Substitutions in a helical minibinder against a RelE/ParE family toxin

The surface covered by the binder was mostly helical, with a short stretch of strand and a loop residue alongside. It offered tyrosines, a phenylalanine and aliphatic side chains, mixed with several lysines and acidic residues. It belonged to a RelE/ParE family toxin from a type II toxin-antitoxin system of Bacteroidota.

Target sequence: MEKRFEVVFLEQAIDFMSKVDKKAKAKIYYNLDKAKLGLDPKLFKKLTDDIWEFRTKYAGLQYRLFAFWDRTGKTETLVILTHGMVKKTDKVPKAEIEKAKQIRTEYFEQ

Starting minibinder, 77 residues: HPLTPAQLDRLERRQLQRLAADTIDAIGAAVRRIVDANPGRSESRKLDKQAPAIDALQRLRRAAKRRILRAFDRARQ

Predicted complex (target, then binder):
């Protein structure tokens, strides 16, 4: 199977994962791996022009990890994970999308 | 030719990004191996086996990150 991209976690995404229950964490990583291989397109969806989300459902909770593409590298395409949340409503709050956009801006300014 | 501070910062960032990507790849390989070795097991049972493998790989990532950070601190001295 051929990988579509590599995944890189930024600090707030690492922090989110450190607080997630062990089984939910395992399912999130399993779903990230499937998304990298193109094995379940529902797991990785576009939210806006710039921001994408990884989706995981476990034990009645819906997890979201927000991400953006970095195609500036010569040899590999990266998906950069900004942070995560547990979704409490029907929609991802606009504030979380704006947070991901701000993190993306800071990432490319370095 | 010695590296400038900007070049050192860029190399450090690239090494940390490589470590993160390699860790995710290692986790993917470990979780796939566990799934493949446990056909017919429930999702919950497979997750029970995957969790300790993920924890071990994250411990290795944290240790490797510390080594990278220390190496670049020394290079800046």
């Amino acid at each position: 199977m051929e990988k579509r991209f590599e995944v890189v976690f930024l600090e707030q995404a690492i922090d989110f994962m450190s607080k997630v229950d062990k089984k939910a964490k395992a399912k999130i990583y399993y779903n990230l791996d499937k998304a990298k291989l193109g094995l379940d397109p529902k797991l990785f969806k576009k939210l806006t022009d710039d921001i994408w989300e990884f989706r995981t459902k476990y034990a009645g909770l819906q997890y979201r990890l927000f991400a953006f593409w970095d195609r500036t590298g010569k040899t590999e395409t990266l998906v950069i994970l900004t942070h995560g949340m547990v979704k409490k409503t029907d929609k991802v709050p606009k504030a979380e999308i704006e947070k991901a956009k701000q993190i993306r801006t800071e990432y490319f300014e370095q | 030719h010695p590296l400038t501070p900007a070049q050192l910062d860029r190399l450090e960032r690239r090494q940390l990004q490589r470590l993160a990507a390699d860790t995710i790849d290692a986790i993917g390989a470990a979780v796939r191996r566990i799934v493949d070795a446990n056909p017919g097991r429930s999702e919950s049972r497979k997750l029970d086996k995957q969790a300790p493998a993920i924890d071990a790989l994250q411990r290795l990532r944290r240790a490797a990150k510390r080594r990278i950070l220390r190496a670049f601190d020394r290079a800046r001295q």

Each candidate was made from the working design, the best one so far, and compared with it. All structures and binding outcomes were computed predictions, and none was measured.

1. The first candidate carried V35Q in the binder's first helix, where valine had rested against target Y30. It ranked worse than the starting design and was dropped. The binder adopted a different pose, with the glutamine only grazing target K3 and K36. A longer, polar side chain may have been a poor fit beside the tyrosine ring.

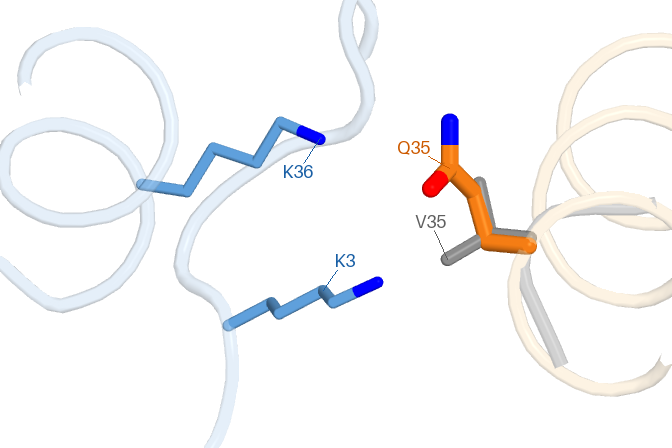
V35Q with target K3 and K36, the old binder laid onto the new pose, showing the old side chain in gray, the new one in orange and target residues in blue. The close-ups each come from a single predicted structure, whose polar contacts are dashed; a bond that most other predictions lack is treated as absent in the text.

2. In the second helix, E43P replaced a glutamate that lay against target K27 and formed a salt bridge with it. This was predicted to weaken binding greatly, so the starting design stayed. The candidate could not be placed reliably on the target. Proline has neither a charge nor a backbone amide hydrogen, so a lost ion pair or a disturbed helix could have been responsible.

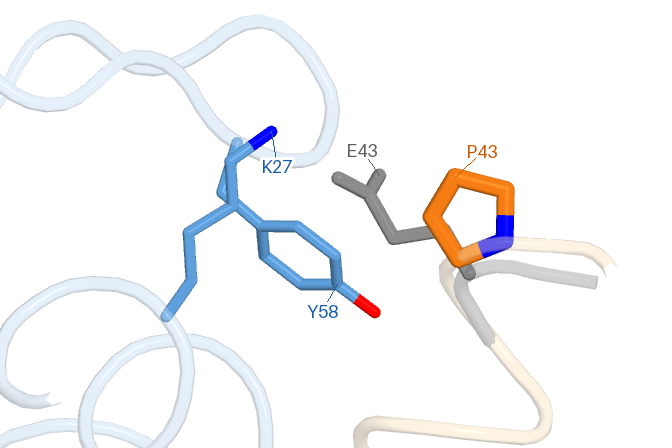
E43P laid onto the earlier design's pose, with target K27 and Y58.

3. G28L added a side chain in the first helix, where glycine had made only faint contact with target D33. The predicted effect was strongly positive, and this became the working design. The leucine lightly touched target V7, Y29, L32, D33 and K36, and the pose shifted. Binder V31 gained contact with target D33, and binder E43 and L47 with target Y30. Polar links from binder R13, R18 and D25 to target Y107, E76 and K3, respectively, were lost. Leucine probably filled empty space and favored a position with better packing overall.

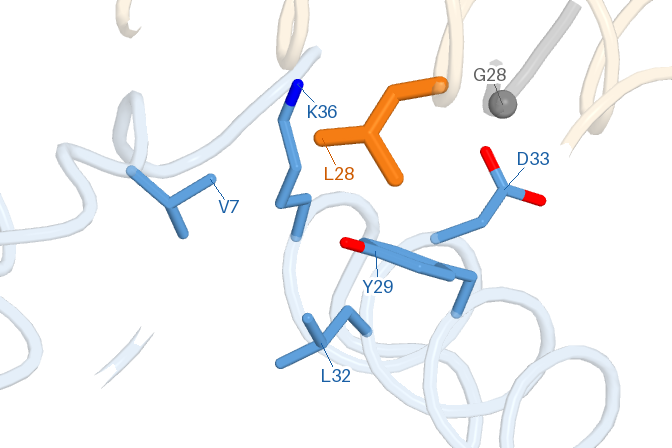
G28L with target V7, Y29, L32, D33 and K36.

4. R61H changed a second-helix arginine that formed a salt bridge with target E11 and leaned on target I14. The candidate ranked far worse and was set aside. Histidine sat against target F9 and I14 in a shifted pose, and binder E43 lost both its packing and its salt bridge with target K27. The short ring may have drawn the binder into a less favorable position, with costs well beyond the substituted site.

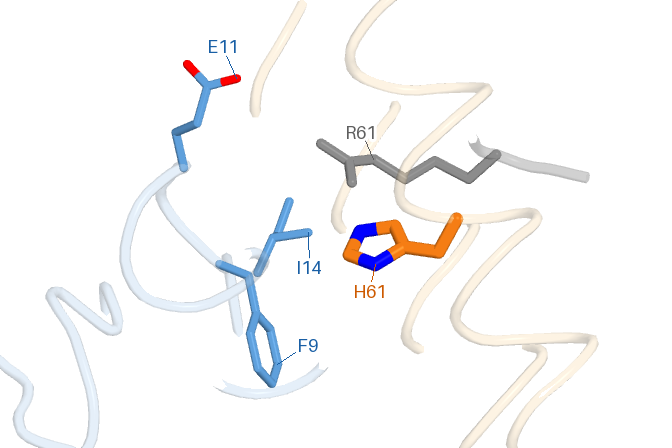
R61H with target F9, E11 and I14.

5. E43G removed the glutamate side chain, which now touched target Y30 as well as pairing with target K27. A large reduction in affinity was expected, and the glutamate was retained. As with proline, no dependable binding arrangement emerged. Both replacements removed the charge and both tend to disfavor helices, so the two explanations could not be separated.

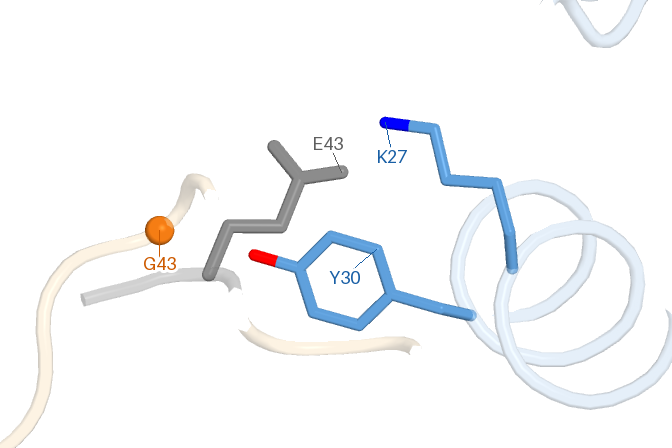
E43G laid onto the earlier design's pose, with target K27 and Y30.

6. V35T+L60K altered the valine resting on target Y30 and a second-helix leucine with no lasting target contact. The pair was predicted to strengthen binding, and both entered the working design. Threonine only brushed target Y30, while lysine found no steady partner, so the contacts did not explain the gain. Threonine, unlike glutamine, keeps the shape of valine, and lysine may have suited an exposed site, but neither could be credited alone.

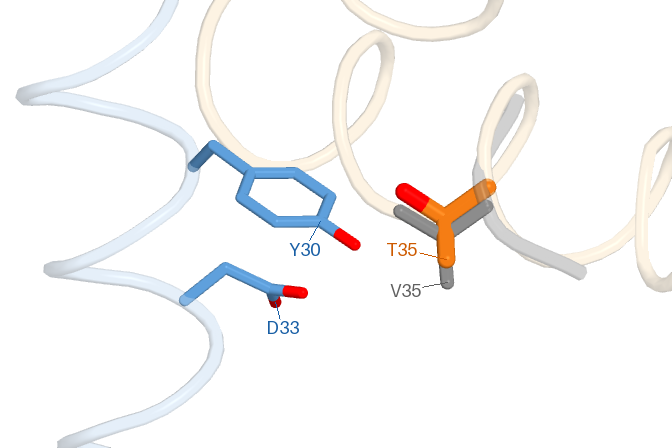
V35T with target Y30 and D33.

7. D55N took the charge off a second-helix aspartate lying against target K22. The predicted effect was neutral, and the substitution was not kept. Asparagine made the same contact, suggesting that a negative charge contributed little here in the current pose.

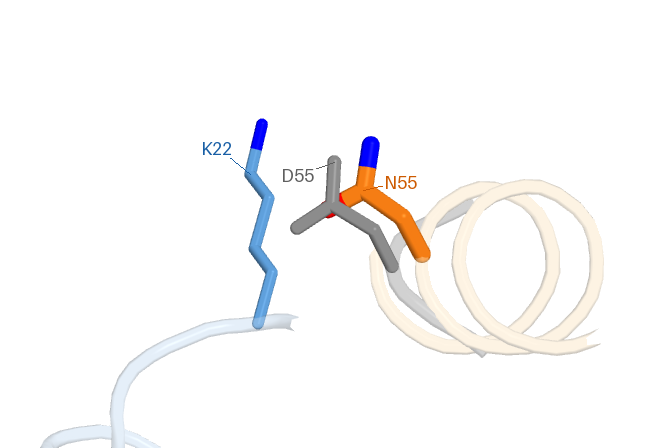
D55N with target K22.

8. D48E+R61K made two charge-preserving exchanges in the second helix. The aspartate had formed a salt bridge with target K23, while the arginine had paired with target E11 and touched target I14. The candidate ranked about level with the working design, which stood. Glutamate had no persistent contact, lysine merely skimmed target I14, and binder L47 and A51 lost their packing with target K23 and K22. Neither salt bridge appeared indispensable, although new packing between binder R32 and target D33 may have offset some loss.

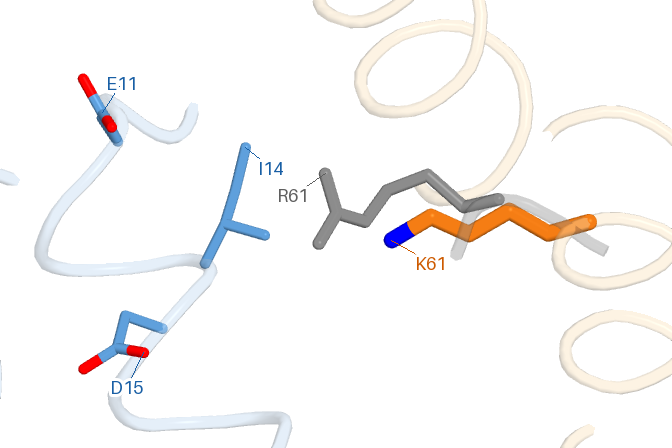
R61K with target E11, I14 and D15.

9. D48P replaced the same aspartate, the partner of target K23, on its own. The predicted effect was strongly negative, and the candidate was discarded. Proline made no steady target contact, binder L47 parted from target K23, and binder V31 from target Y29. Because the glutamate candidate had also lost the salt bridge without a net penalty, distortion of the helix seemed the likelier cause.

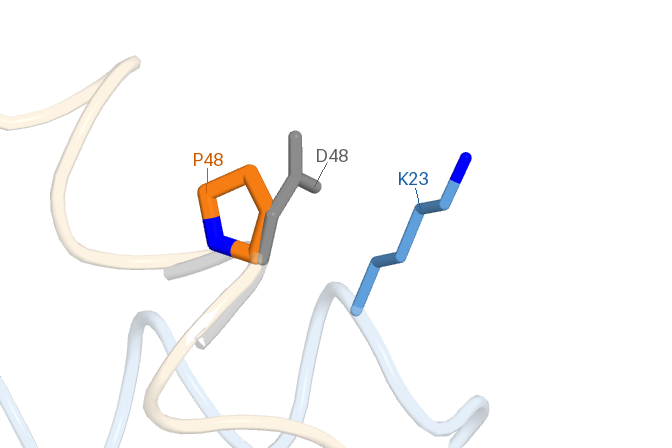
D48P with target K23.

10. A51V enlarged a second-helix alanine that sat against target K22. Affinity was expected to stay much the same, and alanine remained. Valine reached both K22 and K23 of the target, while binder L28 and R32 gained packing with target Y29 and D33. There was apparently room for a larger residue, but the added contacts brought no predicted benefit.

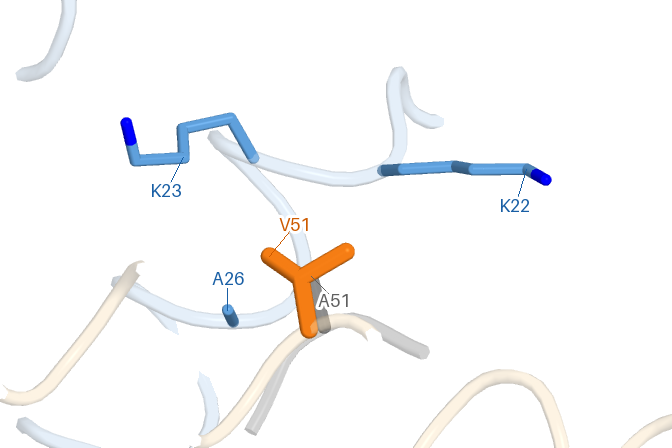
A51V with target K22, K23 and A26.

11. With K46I, a hydrophobic residue replaced a second-helix lysine that had just reached target Y30. Predicted binding was essentially unchanged, and so was the working design. Isoleucine settled more fully against the ring, but perhaps this site was too exposed to reward the extra nonpolar contact.

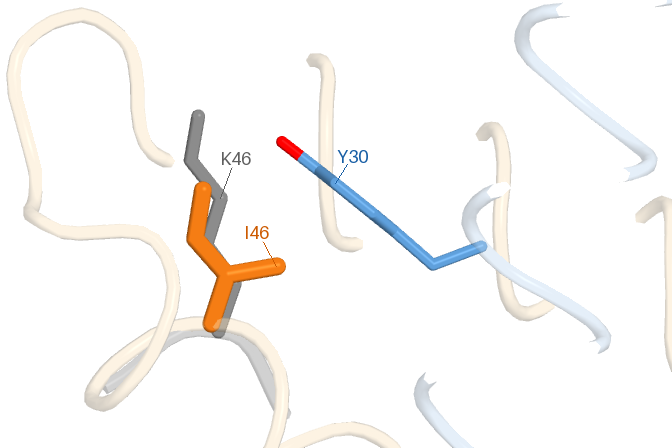
K46I with target Y30.

12. D48T put a small, neutral residue in place of the aspartate paired with target K23. It ranked far worse and was not carried forward. Threonine scarcely reached that lysine, and binder L47 lost its contact with it too. Similar losses had been tolerated in the glutamate candidate, so contacts alone did not account for the result. The negative charge may have mattered even without a direct bridge, or the beta-branched threonine may have suited the helix poorly.

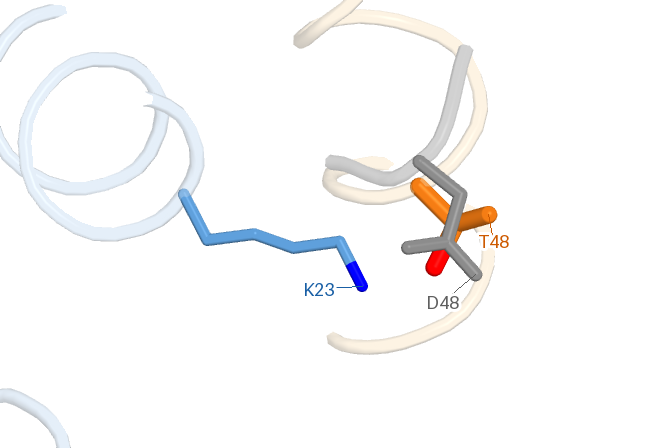
D48T with target K23.

13. D55T made the same chemical exchange at the aspartate beside target K22. This time the ranking hardly moved, and the working design was kept. Threonine had only a glancing contact with the lysine, while binder L28 gained packing with target Y29. Together with D55N, this suggested a tolerant position.

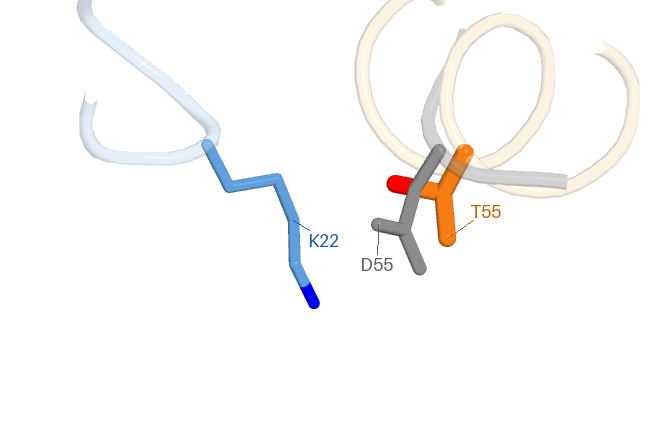
D55T with target K22.

14. I24G stripped the side chain from a first-helix isoleucine nestled against target F9 and Y29. The substitution was expected to enhance affinity and joined the working design. Glycine made only slight contact with target F9 and I14, but binder Q17 now formed hydrogen bonds to the backbone of target F9 and E11 and lay against target L10. Removing bulk probably let this part of the helix approach more closely, outweighing the usual cost of glycine in a helix.

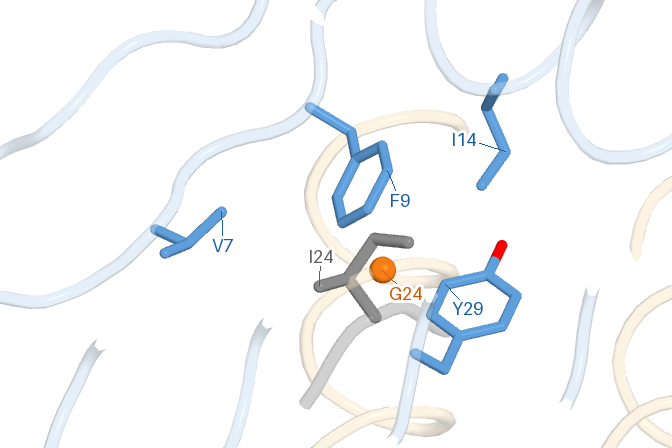
I24G with target V7, F9, I14 and Y29.

15. Q58E+R61Y changed two second-helix residues. The glutamine had rested on target S18 and K25, and the arginine by now bridged to both E11 and D15 of the target while touching its I14. The net predicted effect was negligible, and neither substitution was adopted. Glutamate kept the packing and added a salt bridge to target K25, while tyrosine kept the contact with target I14 and formed a hydrogen bond to target D15. These interactions may have balanced the lost arginine bridges, though the individual effects remained unknown.

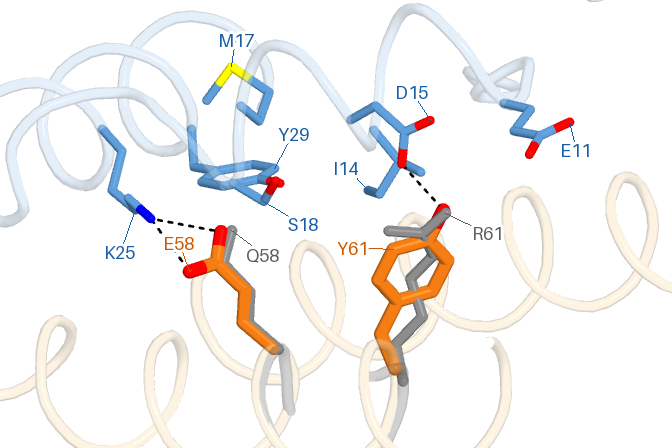
Q58E+R61Y with target E11, I14, D15, S18 and K25.

16. Q50V replaced a second-helix glutamine in marginal contact with target Y30. It was predicted neither to strengthen nor to weaken binding, and glutamine stayed. Valine only grazed target A26, and binder V31 and K46 lost packing with target Y29 and Y30. The position was probably too peripheral to matter much.

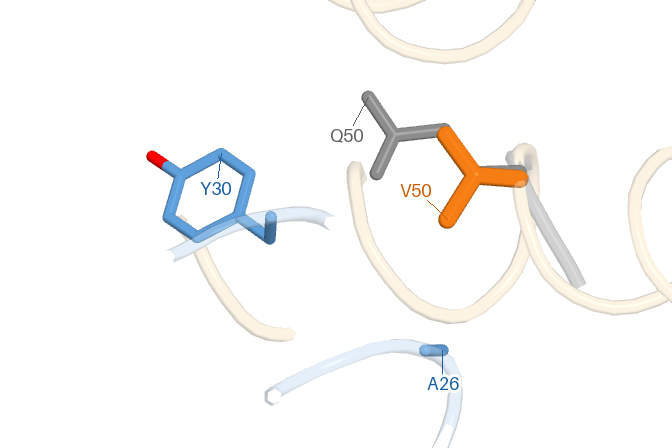
Q50V with target A26 and Y30.

The best design overall was candidate 14, which carried I24G+G28L+V35T+L60K. It ranked far better than the start, and its interface was predicted with confidence.

Final sequence: HPLTPAQLDRLERRQLQRLAADTGDAILAAVRRITDANPGRSESRKLDKQAPAIDALQRKRRAAKRRILRAFDRARQ

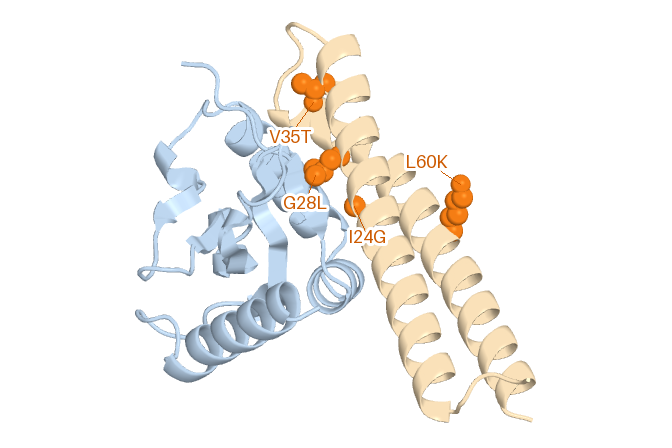
The whole final complex, with the target in pale blue, the binder in pale orange and the side chains that differ from the start as orange spheres.

The predictions favored a binder with a nonpolar core over the target's tyrosines. Binder I27, L28, V31 and I54 gathered on target Y29, and binder V31 and L47 covered target Y30. Bulk had to be well placed: leucine was much preferred to glycine at binder position 28, whereas glycine was preferred to isoleucine at position 24, where it apparently let binder Q17 reach the target's backbone. Threonine at binder position 35 and lysine at 60 were favored as a pair.

Around that core, the predictions favored complementary charges: binder E43 facing target K27, binder R32 facing target D33, and binder R61 and K65 facing target E11, with the arginine also reaching target D15. Binder position 48 fared best with an acidic residue, and position 61 accepted lysine or tyrosine in paired substitutions. Binder positions 46, 50, 51 and 55 tolerated the changes tried without gain. The choices to avoid in the binder were proline or glycine at 43, proline or threonine at 48, histidine at 61 and glutamine at 35.